The surface covered by this nanobody consisted mainly of one face of a helix, rich in glutamate, and an adjoining hydrophobic patch on the strands of the target, the ribosome-associated translation inhibitor RaiA from the Bacteroidota/Chlorobiota group. All structures and binding effects were computed rather than measured, and may be mistaken.

Target sequence: MNITIQGTNLELTPELRAFVEEKLQDTLPAFGKMNLDPVRFAIELERTSNHHRKDEMLYRAEANVSVPGRLIRVEETSPDLQQAIVKMKETLFREVRTWREKQIDRKRQGAREAKALFNNREEE

Starting nanobody: QVQLQESGGGLVQAGGSLRLSCAASGRTSGIAVMGWFRQAPGKEREFVAAVSLIFGSTYYADSVKGRFTISRDNAKNTVFLQMNSLKPEDTAVYYCAGKKSTLGVLLAEKYDYWGKGTQVTVSS

A model of the two together, with the target as the first chain:
């Protein structure tokens, strides 16, 4: 498991990097008991102008998380960079949890179907 | 319970190199970051370098950037500090430290586990 963090129009200080990594660490429970070695986090933080309010900056926090068989992408914006990152983490947690629950359900369904096929063949 | 054990300290002339090692033992599964702090006589303990054991990210104090390199082994139980181009002002007791999260990676008070320290002395 690794992470890349890219900043656009903002400085990626050690403190900011540590904050992002802390919030991503907070998402790890959503993965449950799975091998995390293949999981990759690609984070993009961007500062833009708020076209609707001339005196306000808008920040975008994006996560692209590579998991087995899928790329999970979430994006959040806020006038406050740390809040954009927190919102991104909250959304990511929910999306990873949903993906993981579906993955577990598909494995259980596949096992039940295989057992049913085996039992039907033995009846003859 | 986590135990951290430093090695590799010693006496070296200015311009020389040393490699410090820190081995973690015990219940190490909760450690997210390992790093190095140093304390010279009459000074406060200061951050030197850290590496995330979760994401692989590295952090350096400005005073050591380009001269020191932190790394870890594949088992993530040992971290190394390669110290090149040593200066007399690098003279200090170097402490290995570990923490459960990345938040506050530069702050000594946020670290949960500490080694006993190893002396590094750089003569002019």
């Amino acid at each position: 498991m690794n992470i890349t963090i890219q900043g656009t129009n903002l400085e990626l200080t050690p403190e900011l990097r540590a904050f992002v990594e802390e919030k991503l660490q907070d998402t790890l429970p959503a993965f449950g008991k799975m091998n995390l070695d293949p999981v990759r986090f690609a984070i993009e933080l961007e500062r833009t102008s708020n076209h609707h309010r001339k005196d306000e900056m808008l920040y975008r926090a994006e996560a692209n998380v590579s998991v087995p068989g899928r790329l999970i992408r979430v994006e959040e914006t806020s006038p406050d960079l740390q809040q954009a990152i927190v919102k991104m983490k909250e959304t990511l947690f929910r999306e990873v949890r949903t993906w993981r629950e579906k993955q577990i359900d598909r494995k259980r369904q596949g096992a039940r179907e295989a057992k049913a096929l085996f039992n039907n063949r033995e009846e003859e | 319970q986590v135990q951290l054990q430093e090695s590799g300290g010693g006496l070296v002339q200015a311009g020389g190199s040393l490699r410090l090692s820190c081995a973690a033992s015990g219940r190490t599964s909760g450690i997210a970051v390992m790093g190095w702090f140093r304390q010279a006589p009459g000074k406060e303990r200061e951050f030197v370098a850290a590496v995330s054991l979760i994401f692989g990210s590295t952090y350096y104090a400005d005073s050591v950037k380009g001269r020191f390199t932190i790394s870890r082994d594949n088992a993530k139980n040992t971290v190394f500090l390669q110290m090149n181009s040593l200066k007399p002002e690098d003279t200090a007791v170097y402490y290995c430290a570990g923490k459960k999260s990345t938040l506050g990676v530069l702050l000594a008070e946020k670290y949960d586990y500490w080694g006993k320290g190893t002396q590094v002395t750089v003569s002019s």

Residues were numbered sequentially along each chain, not by an antibody scheme. In the starting model, the binder's CDR2 placed Phe55 against target Met1, Ile3, Glu21, Leu24, Gln25 and Phe41, while binder Ser57 and Tyr59 hydrogen-bonded to target Glu21. CDR3 lay along target Ala18, Glu22 and Gln25. Each mutant was compared with the parent sequence, meaning the best design up to that point.

Under S57Q+Y59I, predicted affinity for the target fell sharply. In the parent sequence, both CDR2 residues had hydrogen-bonded to target Glu21, and the tyrosine ring had covered target Pro14, Arg17 and Ala18. The mutant could not be placed reliably, so its contacts were unknown. Isoleucine offers no flat ring, and glutamine may have been too long for the serine's bond.

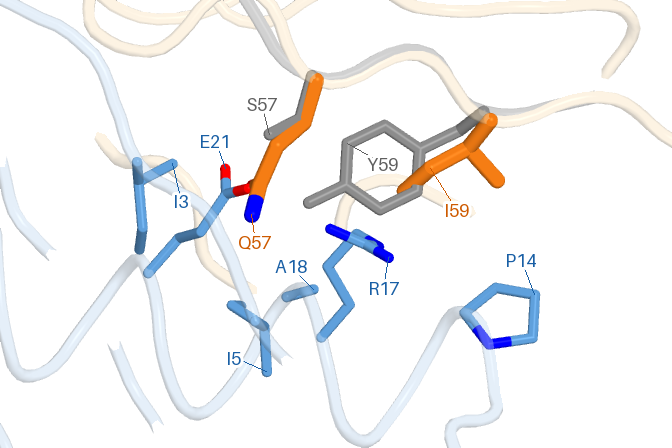
S57Q+Y59I laid onto the parent pose near target Pro14, Arg17, Ala18 and Glu21, with old side chains gray, new ones orange and target residues blue. Here and below, any dashes link polar atoms that lie close in one sampled model; a bond that most other predictions lack is treated as absent in the text.

As for S52L+L106G, the binder ended up binding far worse in the prediction. Ser52 in CDR2 had only grazed target Glu21, as Leu106 in CDR3 had target Pro14 and Glu15. These faint contacts did not explain the loss of a dependable pose, although leucine might crowd CDR2 and glycine might loosen CDR3.

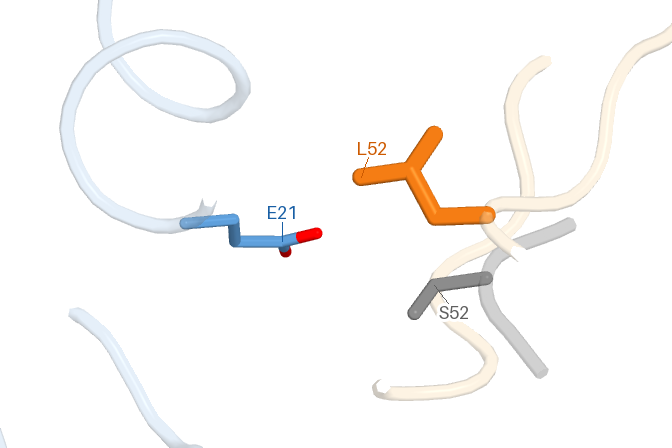
S52L beside target Glu21.

The S52K+S101Y mutant was scored as strongly detrimental to predicted binding. Binder Ser52 had sat at the edge of target Glu21, and Ser101 in CDR3 had hydrogen-bonded to target Glu22. Lysine could in principle pair with a glutamate, but no credible complex emerged, perhaps because one or both replacements were too bulky.

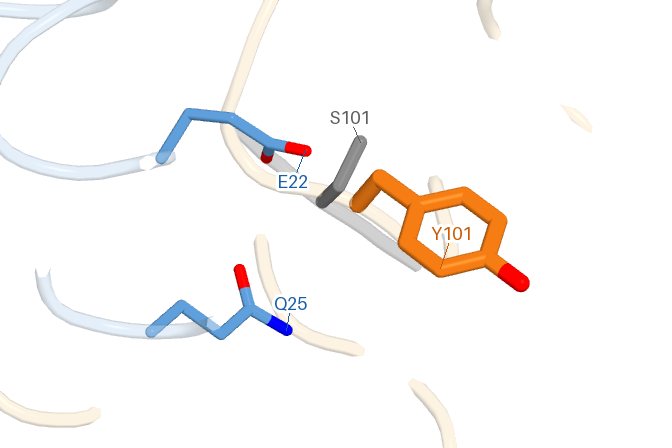
S101Y laid onto the parent pose near target Glu22 and Gln25.

Introducing A32R+S101A gave much looser modelled binding, with no settled placement. Ala32 in CDR1 had brushed target Gln25, and arginine demands far more room. Alanine at binder position 101 also removed the hydroxyl that had bonded to target Glu22. Either edit could have been responsible.

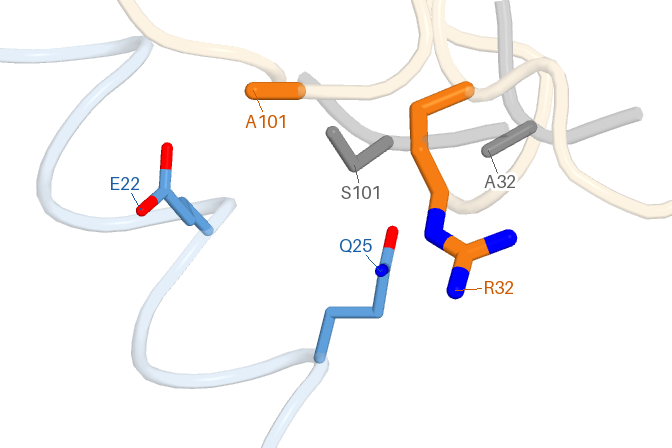
A32R+S101A with target Glu22 and Gln25.

I54L+F55L was, by a wide margin, a loser for predicted binding. In CDR2, Ile54 had rested against target Gln25, while Phe55 had bridged the helix and the strand residues Met1, Ile3 and Phe41. Both edits preserved hydrophobicity, yet the pose became uncertain, suggesting that shape mattered too.

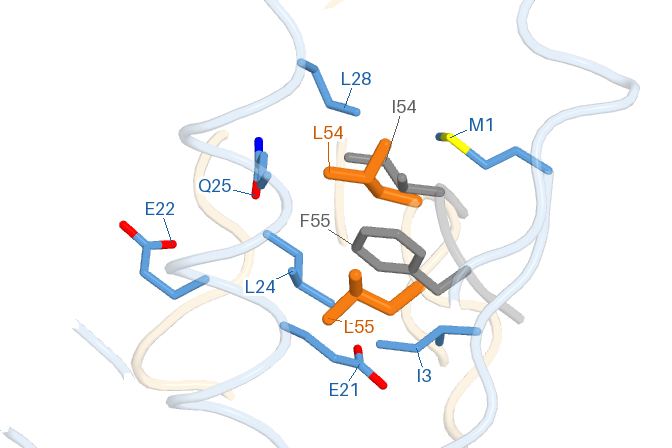
I54L+F55L laid onto the parent pose near target Met1, Ile3, Glu21, Leu24 and Gln25.

Scoring Y59M+L103K suggested much poorer binding to the target. Methionine replaced the ring that had covered target Pro14, Arg17 and Ala18 with a flexible chain. Leu103 in CDR3 had leaned on target Glu22 and bonded to it through the backbone. Any attraction between lysine and that glutamate was not enough to yield a trustworthy pose.

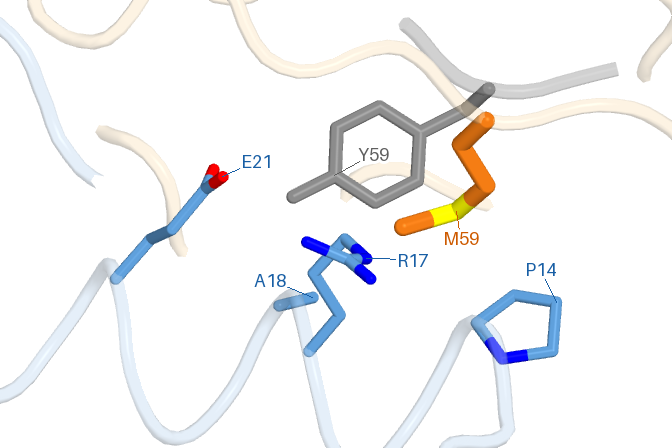
Y59M with target Pro14, Arg17, Ala18 and Glu21.

Under Y59F+K100E, predicted affinity went up. Binder Phe59 lost the tyrosine's hydrogen bond to target Glu21 but still covered Pro14, Arg17 and Ala18, implying that the ring mattered more than the hydroxyl. In CDR3, Glu100 kept the lysine's backbone hydrogen bond to target Gln25, which needs no particular side-chain charge. The contacts did not explain the gain. This mutant became the parent sequence.

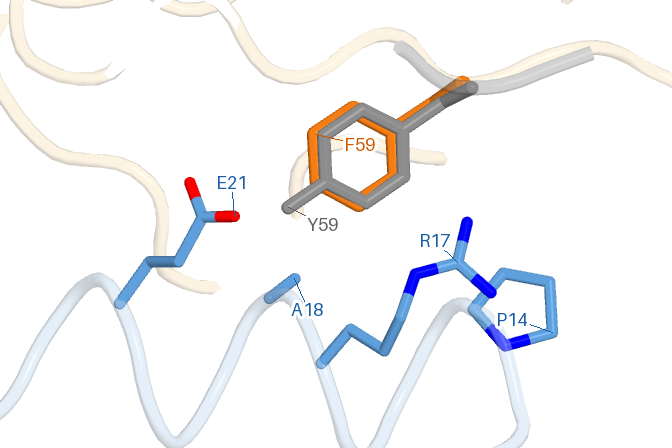
Y59F with target Pro14, Arg17, Ala18 and Glu21.

As for S57M+L103F, modelled binding ended up far weaker. Methionine could not reproduce the hydrogen bond from binder Ser57 to target Glu21, and phenylalanine put a large nonpolar ring where Leu103 had met target Glu22. The model found no convincing arrangement, possibly because the Glu21 carboxylate had lost a partner.

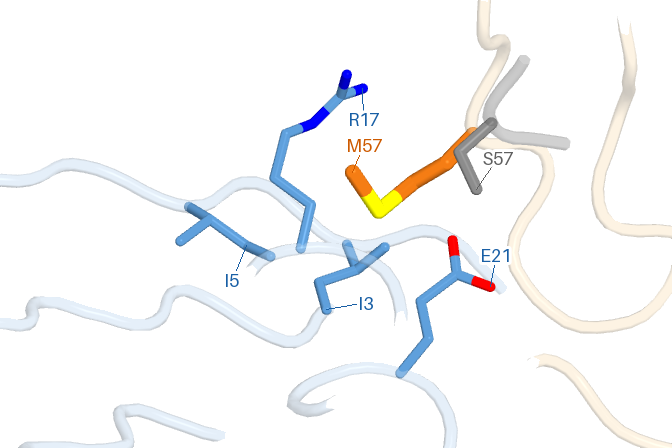
S57M with target Ile3, Ile5, Arg17 and Glu21.

The computed verdict on F55Q+S101A was strongly detrimental. Binder Ser101 only skimmed target Glu22 and Gln25 in this parent sequence, whereas Phe55 lay against the hydrophobic Met1, Ile3, Leu24 and Phe41. Polar glutamine would suit that patch poorly, making it the likelier, though unisolated, reason that the pose could not be resolved.

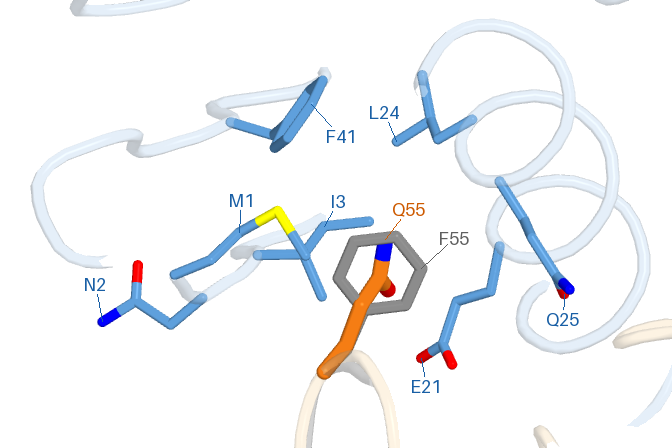
F55Q laid onto the parent pose near target Met1, Ile3, Leu24 and Phe41.

With S57L+L103V introduced, expected binding was far looser and the placement unreliable. Leucine at binder position 57 could not donate a side-chain hydrogen bond to target Glu21. Valine, shorter than Leu103 and branched close to the backbone, may also have fitted less well against target Glu22.

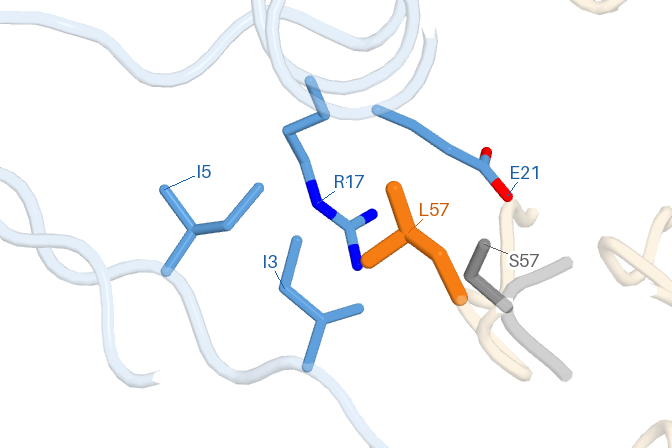
S57L with target Ile3, Ile5, Arg17 and Glu21.

S57T+T102N counted as a heavy loser for predicted binding. Threonine retained a hydroxyl at binder position 57, beside target Glu21, but added a methyl group. Thr102 in CDR3 had hydrogen-bonded to the backbone of target Ala18 and Glu22 while resting on Glu21. Both replacements were polar, so the lack of a dependable complex hinted at strict geometry at one or both sites.

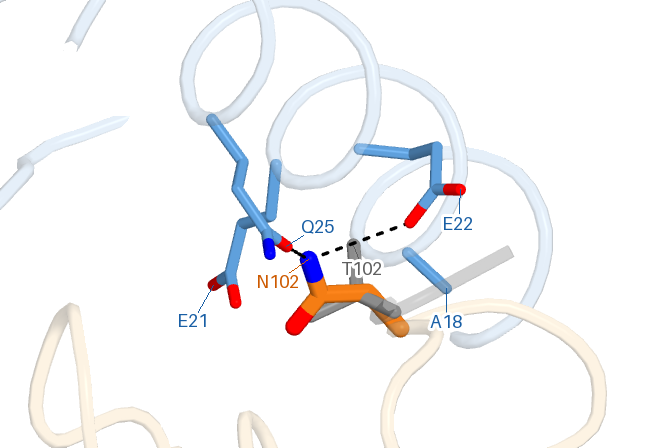
T102N with target Ala18, Glu21, Glu22 and Gln25.

Scoring S52K+F59V pointed to much poorer binding. Lysine again replaced the small binder serine near target Glu21, while valine offered far less surface than Phe59 had presented to target Pro14, Arg17 and Ala18. No pose could be trusted, and the two effects could not be separated.

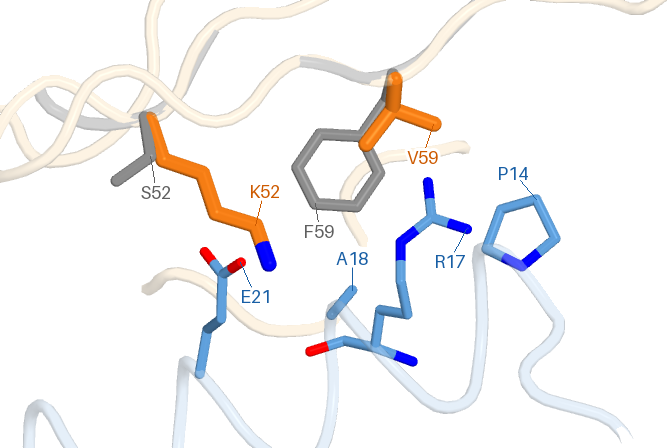
S52K+F59V laid onto the parent pose near target Pro14, Arg17, Ala18 and Glu21.

Under F59W+L103M, computed affinity rose. Binder Trp59 kept the contacts with target Pro14, Arg17 and Ala18, extended to Glu21 and hydrogen-bonded to the Pro14 backbone, as suits a larger ring bearing an NH donor. Met103 stayed against target Glu22, made a backbone hydrogen bond to it and reached target Phe19. Both edits plausibly contributed, and both were carried forward.

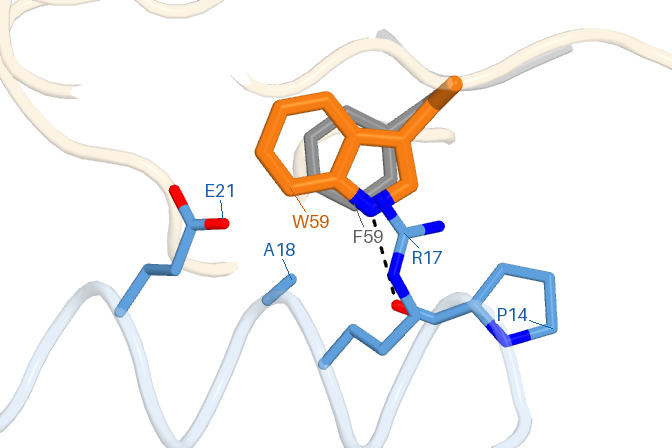
F59W with target Pro14, Arg17, Ala18 and Glu21.

As for W59E+L106F, the binder was predicted to end up binding far worse, and its position was left undetermined. Glutamate removed the ring and its bond to the target Pro14 backbone, and brought a negative charge near target Glu21. Binder Leu106, by then in contact with target Glu15, gave way to a bulkier ring whose own effect was unclear.

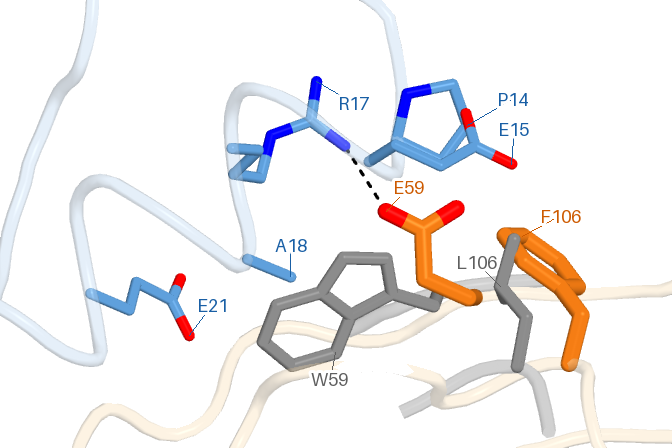
W59E+L106F with target Pro14, Glu15, Arg17, Ala18 and Glu21.

The S101N+M103H mutant was scored as beneficial to predicted binding. Binder Ser101 had hydrogen-bonded to target Glu22 in this parent sequence, whereas Asn101 only grazed Glu22 and Gln25. His103 remained against Glu22 but lost the methionine's backbone bond and its contact with target Phe19. Histidine may suit an acidic neighbour, but the sparser contacts did not account for the gain. Both edits were retained.

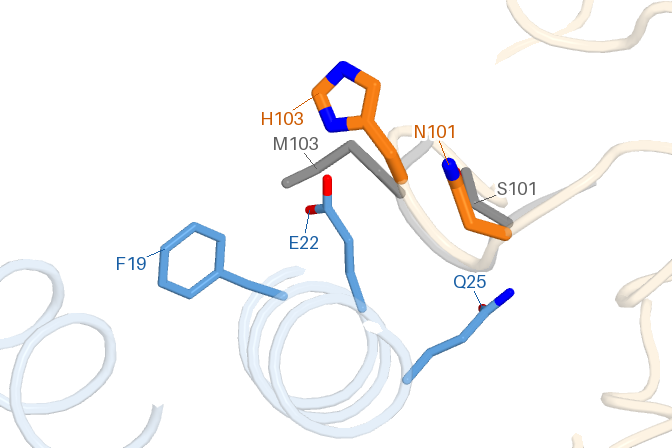
S101N+M103H with target Phe19, Glu22 and Gln25.

The best design overall carried Y59W+K100E+S101N+L103H relative to the start. It was predicted to bind far better than the starting nanobody, and its interface was modelled with confidence.

Final nanobody: QVQLQESGGGLVQAGGSLRLSCAASGRTSGIAVMGWFRQAPGKEREFVAAVSLIFGSTWYADSVKGRFTISRDNAKNTVFLQMNSLKPEDTAVYYCAGKENTHGVLLAEKYDYWGKGTQVTVSS

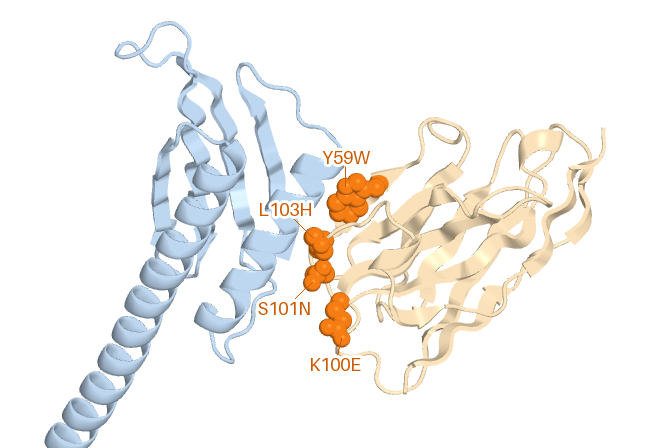
The whole final complex, with the target pale blue, the binder pale orange and side chains that differ from the start shown as orange spheres.

Because all edits came in pairs, preferences at single positions remained inferences. The predictions favored two aromatic anchors in CDR2: Phe55 on the patch formed by target Met1, Ile3, Leu24 and Phe41, and a ring at position 59, tryptophan in the best design, over target Pro14, Arg17 and Ala18. They also favored keeping the small donor Ser57 at target Glu21 and Thr102 bonded to the helix backbone, flanked by binder Ile54, Val105 and Leu106 against target Gln25, Ala18 and Glu15, respectively.

The CDR3 stretch facing target Glu22 and Gln25 allowed some variation. Position 100 bonded through its backbone and accepted glutamate, position 101 accommodated the modestly sized polar serine or asparagine, and position 103 accepted leucine, methionine or histidine. The predictions disfavored mutants with non-aromatic residues at 55 or 59, larger residues at 52 or 57, or lysine or arginine added near this acidic helix.